A miniprotein binder for a WYL domain-containing protein from Enterococcus

A phenylalanine, set beside a proline in a surface loop, was the most distinctive residue of the site studied here. It belonged to a WYL domain-containing protein from Enterococcus, and the sequence used may represent one domain of that protein. The binder was a helical miniprotein of 85 residues. All structures and binding outcomes described here were predicted by computer, and none was measured.

Target sequence: MIATQQKEYRNIPFKVRLSDKGKEHFLKNKFPNMRLTVTDNDSFILGEFNNNELPFLTNYFLGFGEHVEILEPKILRQEYMMLIEKLLSRYKE

Starting binder: MSEAERKKLVEEYIPKIIPALKKHGLEKEAGKAVKEIRAFMTEFLRLPPFERMGFMMGFIKRNPIFKNDEFAQEFYRLVKEMEAQ

The predicted pose of the binder on its target:
Amino acid sequence: MIATQQKEYRNIPFKVRLSDKGKEHFLKNKFPNMRLTVTDNDSFILGEFNNNELPFLTNYFLGFGEHVEILEPKILRQEYMMLIEKLLSRYKE
Amino acid sequence: MSEAERKKLVEEYIPKIIPALKKHGLEKEAGKAVKEIRAFMTEFLRLPPFERMGFMMGFIKRNPIFKNDEFAQEFYRLVKEMEAQ
Repeated sequence: MIATQQKEYRNIPFKVRLSDKGKEHFLKNKFPNMRLTVTDNDSFILGEFNNNELPFLTNYFLGFGEHVEILEPKILRQEYMMLIEKLLSRYKE
Repeated sequence: MSEAERKKLVEEYIPKIIPALKKHGLEKEAGKAVKEIRAFMTEFLRLPPFERMGFMMGFIKRNPIFKNDEFAQEFYRLVKEMEAQ
């Protein structure tokens, strides 16, 4: 069945950096597959996603506003940047 | 998937929720929790795949049993296992 494209699960690891306010937001909006790591200098979320969950994940992090930075993977960074550019374009011109 | 098939799958997975609740010290909440989770799983399977994660996030956020991180992780795993059927 060619619908196996939906079944291309890769458990793609992701990592994002959080400010202090980003950490507070995460603790109120935790998703169970995500793990918070706190160091002396930074906080991070580590987790995994499947390809078809990319739109959900980009919208999830959009809710963090300026308090999140997506570090990896590249496809997540790119999708997030594309979403931001789309949103910004609605207000330009 | 038909309603009958969906119901059968949900009922296959509901019995796995009870031991998970017990394992994480949530036995007192079990009766109410099982009713809510059955309703969640039924609707989850009715939704198009691209809507499912947002729906699950909302359910997790509004139900206090998921403040127990270990139960929430096991619940997530069970739902994803059910979905893969």

The target's loop presented Asn29, Lys30, Phe31, Pro32 and Asn33, and a neighbouring helix presented Asn52, Glu53, Pro55, Phe56, Asn59 and Tyr60. From the binder's third helix, Met53, Met56 and Met57 gathered around the target's Phe31, while Ile60 lay against its Pro32. The binder's fourth helix also met that proline through Ala72, Gln73 and Tyr76. Salt bridges joined binder Asp69 to target Lys30 and binder Lys80 to target Glu53, and binder Lys61 made a hydrogen bond to target Asn29.

Each step introduced one or two mutations into the current lead, meaning the best binder so far, and was judged against it. The starting binder was the first lead.

Step 1. The predicted change in binding for M57D with I60V was a large decrease. In the binder's third helix, Met57 had rested against the target's Phe31, Phe56 and Tyr60, and Ile60 against its Pro32. The variant could not be placed reliably on the target. Burying a carboxylate among aromatic rings is costly, and valine has less reach than isoleucine, so either mutation could have been responsible. Neither was kept.

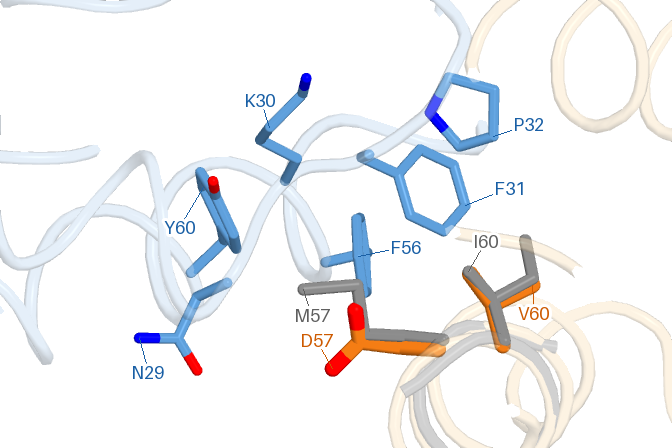
M57D and I60V, laid onto the earlier pose near target Phe31, Pro32, Phe56 and Tyr60, with old side chains in gray, new ones in orange and target residues in blue. These views use one predicted model apiece and draw its polar contacts as dashes; the discussion ignores those that don't recur across predictions.

Step 2. With M56Q and Q73M, the predicted affinity for the target fell sharply. Binder Met56 had touched the target's Phe31 from the third helix, and binder Gln73 had touched its Pro32 from the fourth. No dependable bound arrangement emerged for the variant. The pair put a polar amide beside an aromatic ring and removed another from the edge of the loop, but their effects could not be separated. Both were dropped.

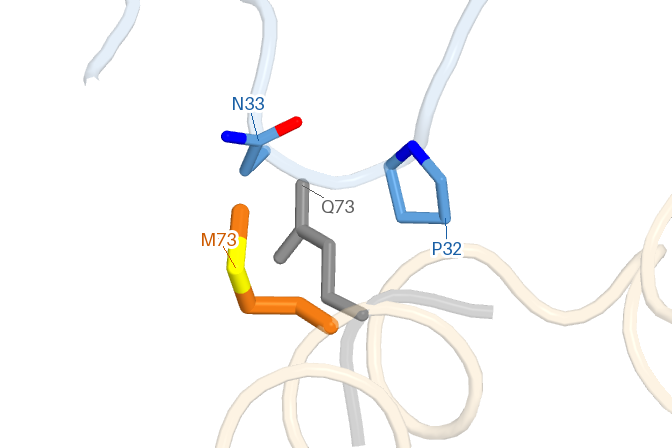
Q73M beside the target's Pro32 and Asn33.

Step 3. The Q73E variant was predicted to bind the target about as well as the current lead. Glutamate only grazed the target's Pro32, where glutamine had packed against it. The two side chains are nearly the same shape, and the result suggested that this position could accept a negative charge and a lighter contact. The lead did not change.

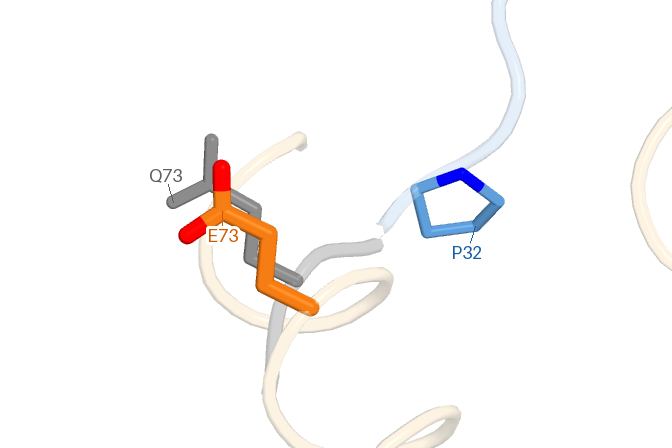
Q73E beside the target's Pro32.

Step 4. When A72S was introduced, predicted binding held steady. Serine lay against the target's Pro32 as alanine had, although the neighbouring binder Gln73 lost its own contact with that ring. Serine adds only a hydroxyl, which was apparently small enough to fit. The starting binder remained the lead.

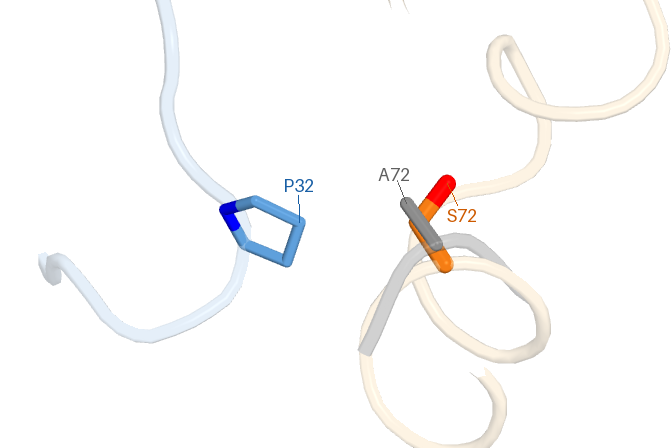
A72S beside the target's Pro32.

Step 5. Computed affinity following M57L and A72E turned out far lower. The binder's Met57 had lain among the target's aromatic rings and its Ala72 against Pro32, but the variant's position on the target was uncertain. Leucine is hydrophobic like methionine, yet its branched shape is less adaptable. Glutamate brought both bulk and charge to a place where a methyl group had sufficed. Either might have spoiled the fit, and both were discarded.

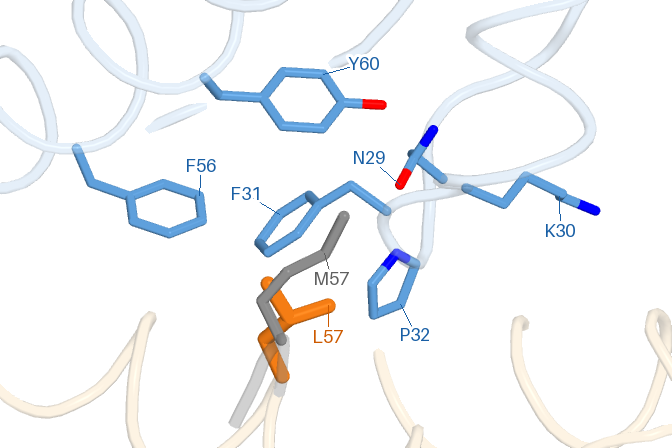
M57L near the target's Phe31, Pro32, Phe56 and Tyr60.

Step 6. For M56Q with D69E, the predicted change in binding was a decrease. Binder Met56 had contacted the target's Phe31, and binder Asp69 had paired with its Lys30, but the model could not settle the variant into a trustworthy complex. Glutamate preserved the charge while lengthening the side chain, which can disturb a salt bridge. M56Q had now appeared in two weaker variants, which cast suspicion on it without isolating it. The pair was set aside.

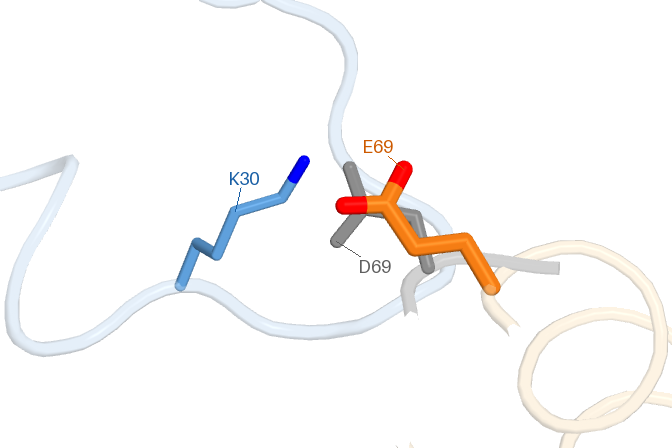
D69E beside the target's Lys30.

Step 7. With M57S and Q73M, the modelled affinity fell. Again no reliable placement was found. Serine was probably too short to cover the target's Phe31, Phe56 and Tyr60 as the binder's Met57 had done. However, Q73M, beside target Pro32, had also been part of a weaker variant in step 2, so the cause remained ambiguous. Neither mutation was retained.

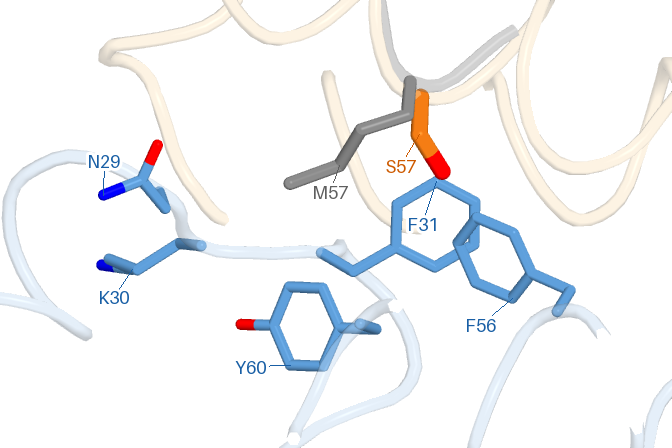
M57S, laid onto the earlier pose near the target's Phe31, Phe56 and Tyr60.

Step 8. The variant carrying G54F and M57H was predicted to bind the target better. Gly54, in the binder's third helix, had scarcely reached the target's Phe56, whereas phenylalanine spread across Pro55, Phe56 and Asn59 of the target helix. Binder His57 kept methionine's contacts with the target's Phe31, Phe56 and Tyr60, plausibly because a flat imidazole ring fits well among aromatics. The added surface at position 54 was an attractive explanation, although neither mutation was tested alone. Both were carried forward in the new lead.

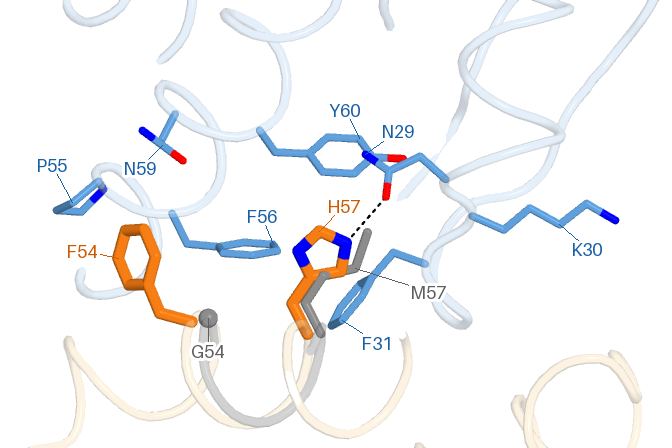
G54F and M57H facing the target's Phe31, Pro55, Phe56, Asn59 and Tyr60.

Step 9. Introducing Q73K and K80R gave much looser predicted binding. In the binder's fourth helix, Gln73 had met the target's Pro32 and Lys80 had paired with its Glu53. The variant had no well-defined place on the target. Arginine kept the positive charge but offered it on a broader, flat group, while lysine at position 73 added a new charge beside the loop. Which mattered more was unresolved, and the current lead stood.

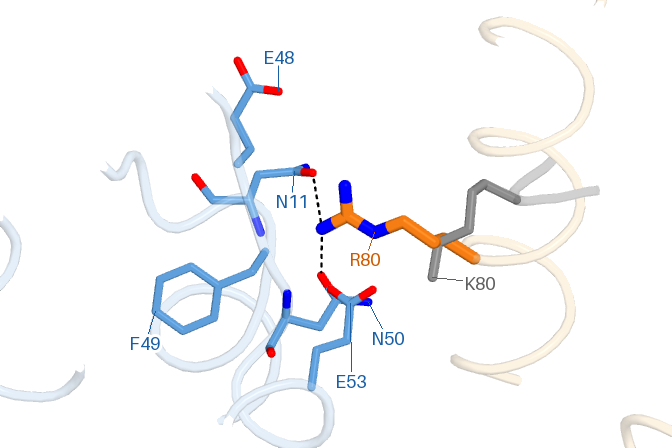
K80R near the target's Glu48, Asn50 and Glu53.

Step 10. Predicted affinity following K61P and Y76W was much lower. Binder Lys61 by now only brushed the target's Asn29, and proline made no lasting contact. Binder Trp76 still covered the target's Phe31, Pro32 and Asn33, but lacked the hydrogen bond that Tyr76 made to Asn33 in the current lead. Proline has no backbone amide hydrogen and may have distorted the third helix, though the larger ring at position 76 could also have contributed. Both mutations were rejected.

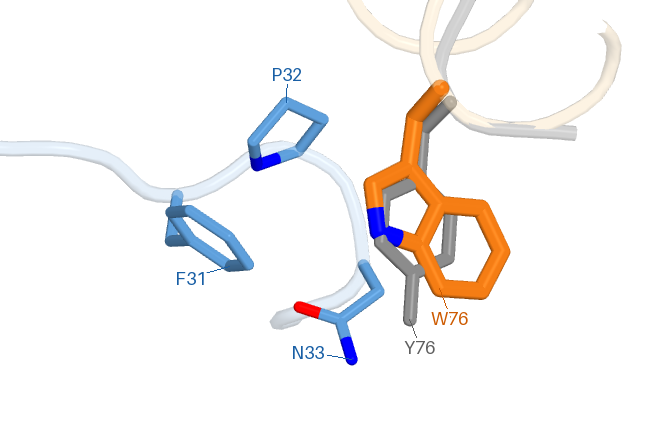
Y76W beside the target's Phe31, Pro32 and Asn33.

Step 11. The computed change in binding for Q73S with K80A was a large decrease. Binder Ser73 formed a hydrogen bond to the target's Asn33 in place of glutamine's contact with Pro32. Binder Ala80 gave up the salt bridge to the target's Glu53 and merely skimmed its Arg10. The binder also shifted, separating its Met53 from target Phe31 and its Ala72 from Pro32, and breaking the hydrogen bond from its Tyr76 to Asn33. The new hydrogen bond evidently did not offset these losses, and the pair was dropped.

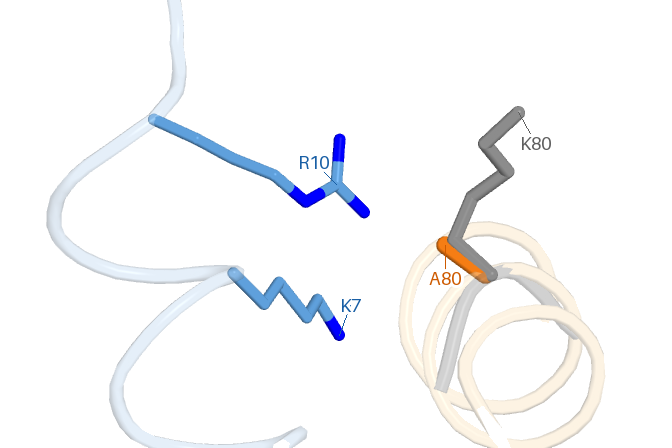
K80A near the target's Lys7 and Arg10, with the old binder laid onto the new pose.

Step 12. With Q73E, now made on the lead from step 8, predicted affinity stayed about where it was. As before, glutamate made only light contact with the target's Pro32. Binder Ala72 also drew away from that proline, while binder Phe50 came to rest on the target's Pro55. These small exchanges may have cancelled out, and the mutation was not adopted at this step.

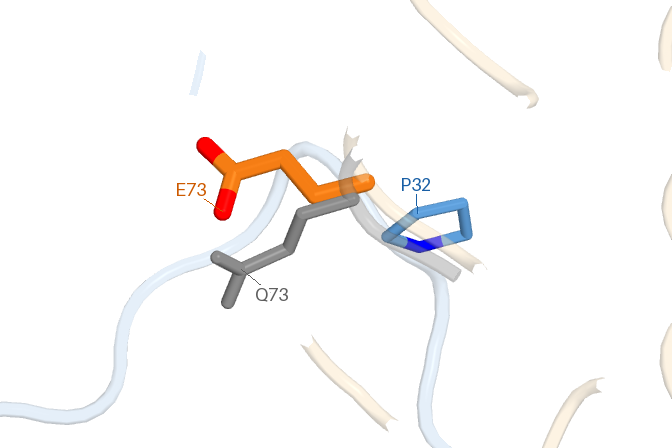
Q73E beside the target's Pro32.

Step 13. The M53K variant was predicted to bind the target far worse. The binder's Met53 had nestled against the target's Phe31, Glu53 and Phe56, and with lysine there the complex could not be modelled convincingly. A positive charge might have seemed a good partner for Glu53, but the position also lay between aromatic rings, where shedding the water around an ammonium group is expensive. This single mutation pointed to a need for nonpolar packing, and methionine stayed.

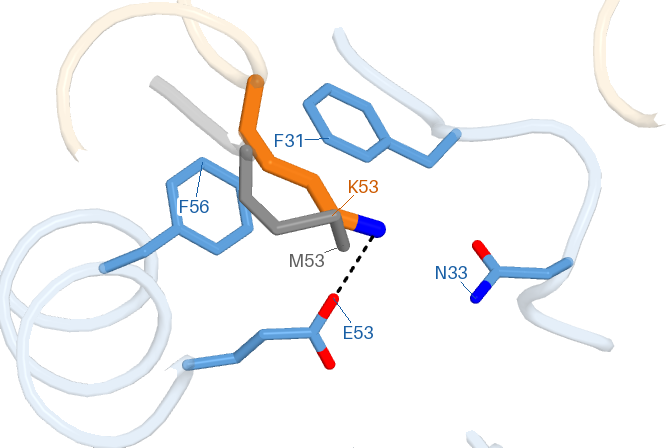
M53K near the target's Phe31, Asn33, Glu53 and Phe56.

Step 14. When P49W and I60V were introduced, modelled binding became much looser. Binder Pro49 had just reached the target's Asn52, and binder Ile60 had leaned on its Pro32. The variant found no reliable seat. Tryptophan may have crowded the edge of the site or altered the start of the third helix, and valine may have left a gap at the loop. I60V had also accompanied the loss in step 1, but was never tested alone. The lead was unchanged.

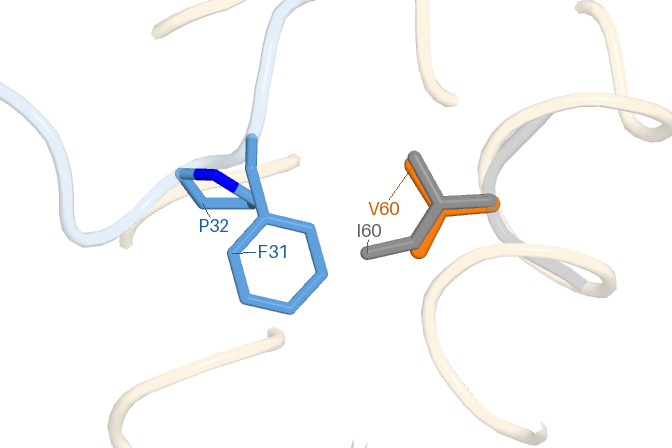
I60V, laid onto the earlier pose beside the target's Phe31 and Pro32.

Step 15. Affinity following K80A alone was predicted to be lower. Alanine could not form the salt bridge to the target's Glu53 and made only a glancing contact with its Arg10, while binder Ala72 lost touch with target Pro32. This supported a real contribution from the ion pair. The decline was smaller than in step 11, suggesting that Q73S had added to the damage there. Lys80 was retained.

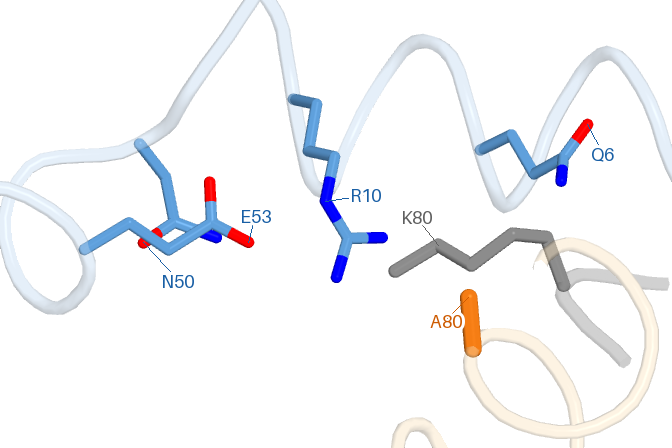
K80A near the target's Gln6, Arg10, Asn50 and Glu53.

Step 16. The predicted change in binding for F50Q was an increase. At this position, early in the binder's third helix, phenylalanine and glutamine alike only grazed the target's Asn52, so the contacts did not explain the gain. A polar amide may simply have suited the rim of the interface. The variant became the current lead.

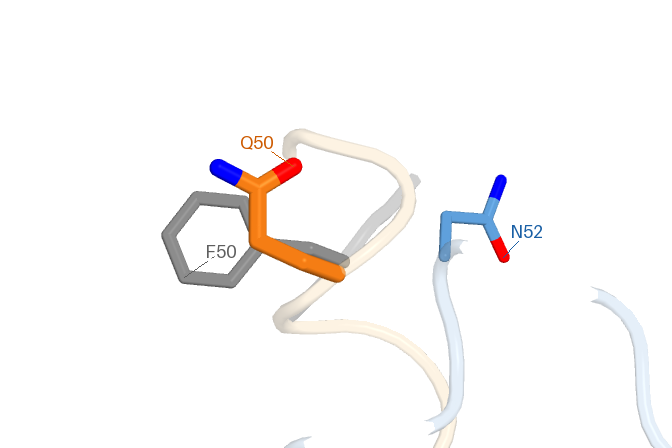
F50Q beside the target's Asn52.

Step 17. With A72S and Q73E together, the predicted affinity rose. Binder Ser72 touched the target's Pro32 more lightly than alanine had, while binder Glu73 kept the contact with that ring and gained a hydrogen bond to the backbone of Asn33. Binder Met56 regained contact with target Phe31, and binder Tyr76 lost its hydrogen bond to Asn33. Each mutation had been neutral alone in earlier leads, so the gain may have depended on their pairing or on the changes already made. Both were carried forward.

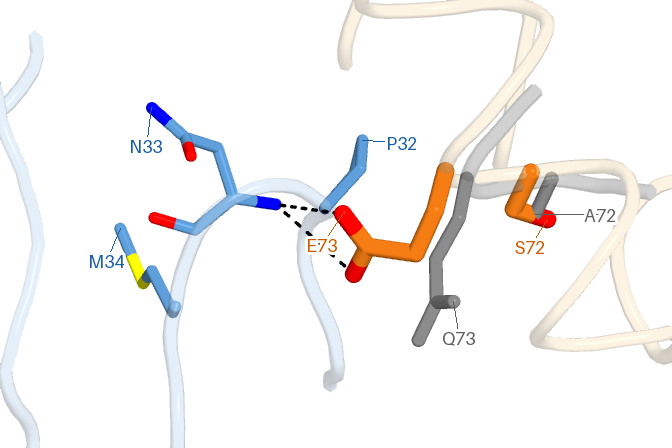
A72S and Q73E beside the target's Pro32, Asn33 and Met34.

Step 18. The variant with P49E and Q50I was predicted to bind about as well as the current lead. Binder Glu49 formed a hydrogen bond to the target's Asn52, against which proline had been resting. Binder Ile50 lay on the target's Pro55, whereas glutamine had only brushed Asn52. Both pairings were chemically reasonable, but together they brought no net benefit and were not kept.

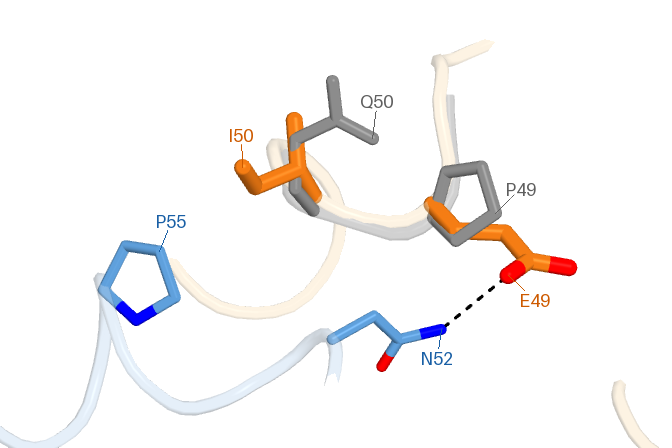
P49E and Q50I beside the target's Asn52 and Pro55.

The best design overall was the lead from step 17, carrying F50Q, G54F, M57H, A72S and Q73E. It was predicted to bind far better than the starting binder, and its interface was modelled with confidence. In that model, binder His57 also made a hydrogen bond to the target's Asn29.

Final binder: MSEAERKKLVEEYIPKIIPALKKHGLEKEAGKAVKEIRAFMTEFLRLPPQERMFFMHGFIKRNPIFKNDEFSEEFYRLVKEMEAQ

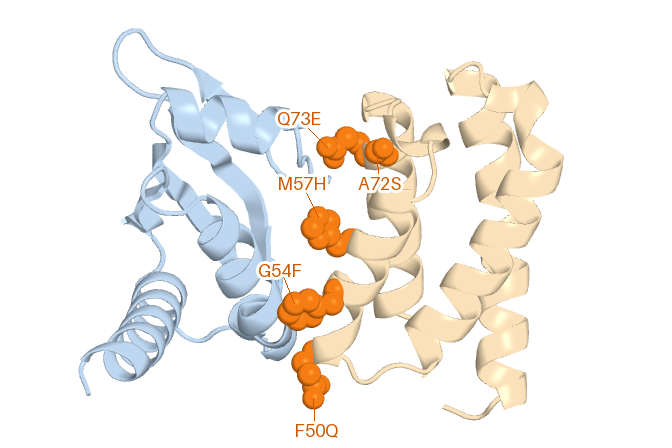
The whole final complex, with the target in pale blue, the binder in pale orange and the side chains that differ from the start as orange spheres.

The predictions favored a binder that covered the target's Phe31, Phe56 and Tyr60 with uncharged side chains. Methionine served at binder positions 53 and 56, and histidine at 57 came together with a phenylalanine at 54 that extended the interface to the target's Pro55 and Asn59. Around the target's Pro32 and Asn33, the favored arrangement was Ile60, Tyr76, a small residue at 72 and a glutamate at 73 that reached the loop's backbone. Flanking salt bridges ran from binder Asp69 to target Lys30 and from binder Lys80 to target Glu53, the latter supported by a single mutation. At the rim, glutamine was preferred to phenylalanine at binder position 50.

The predictions most clearly disfavored lysine at binder position 53 and the removal of Lys80's side-chain charge. Evidence from paired mutations, and therefore less certain, also argued against aspartate, serine or leucine at 57, glutamine at 56, valine at 60, proline at 61 and a large charged residue at 72. Binder Glu83 remained close to the like-charged target Glu53, a possible repulsion that went untested.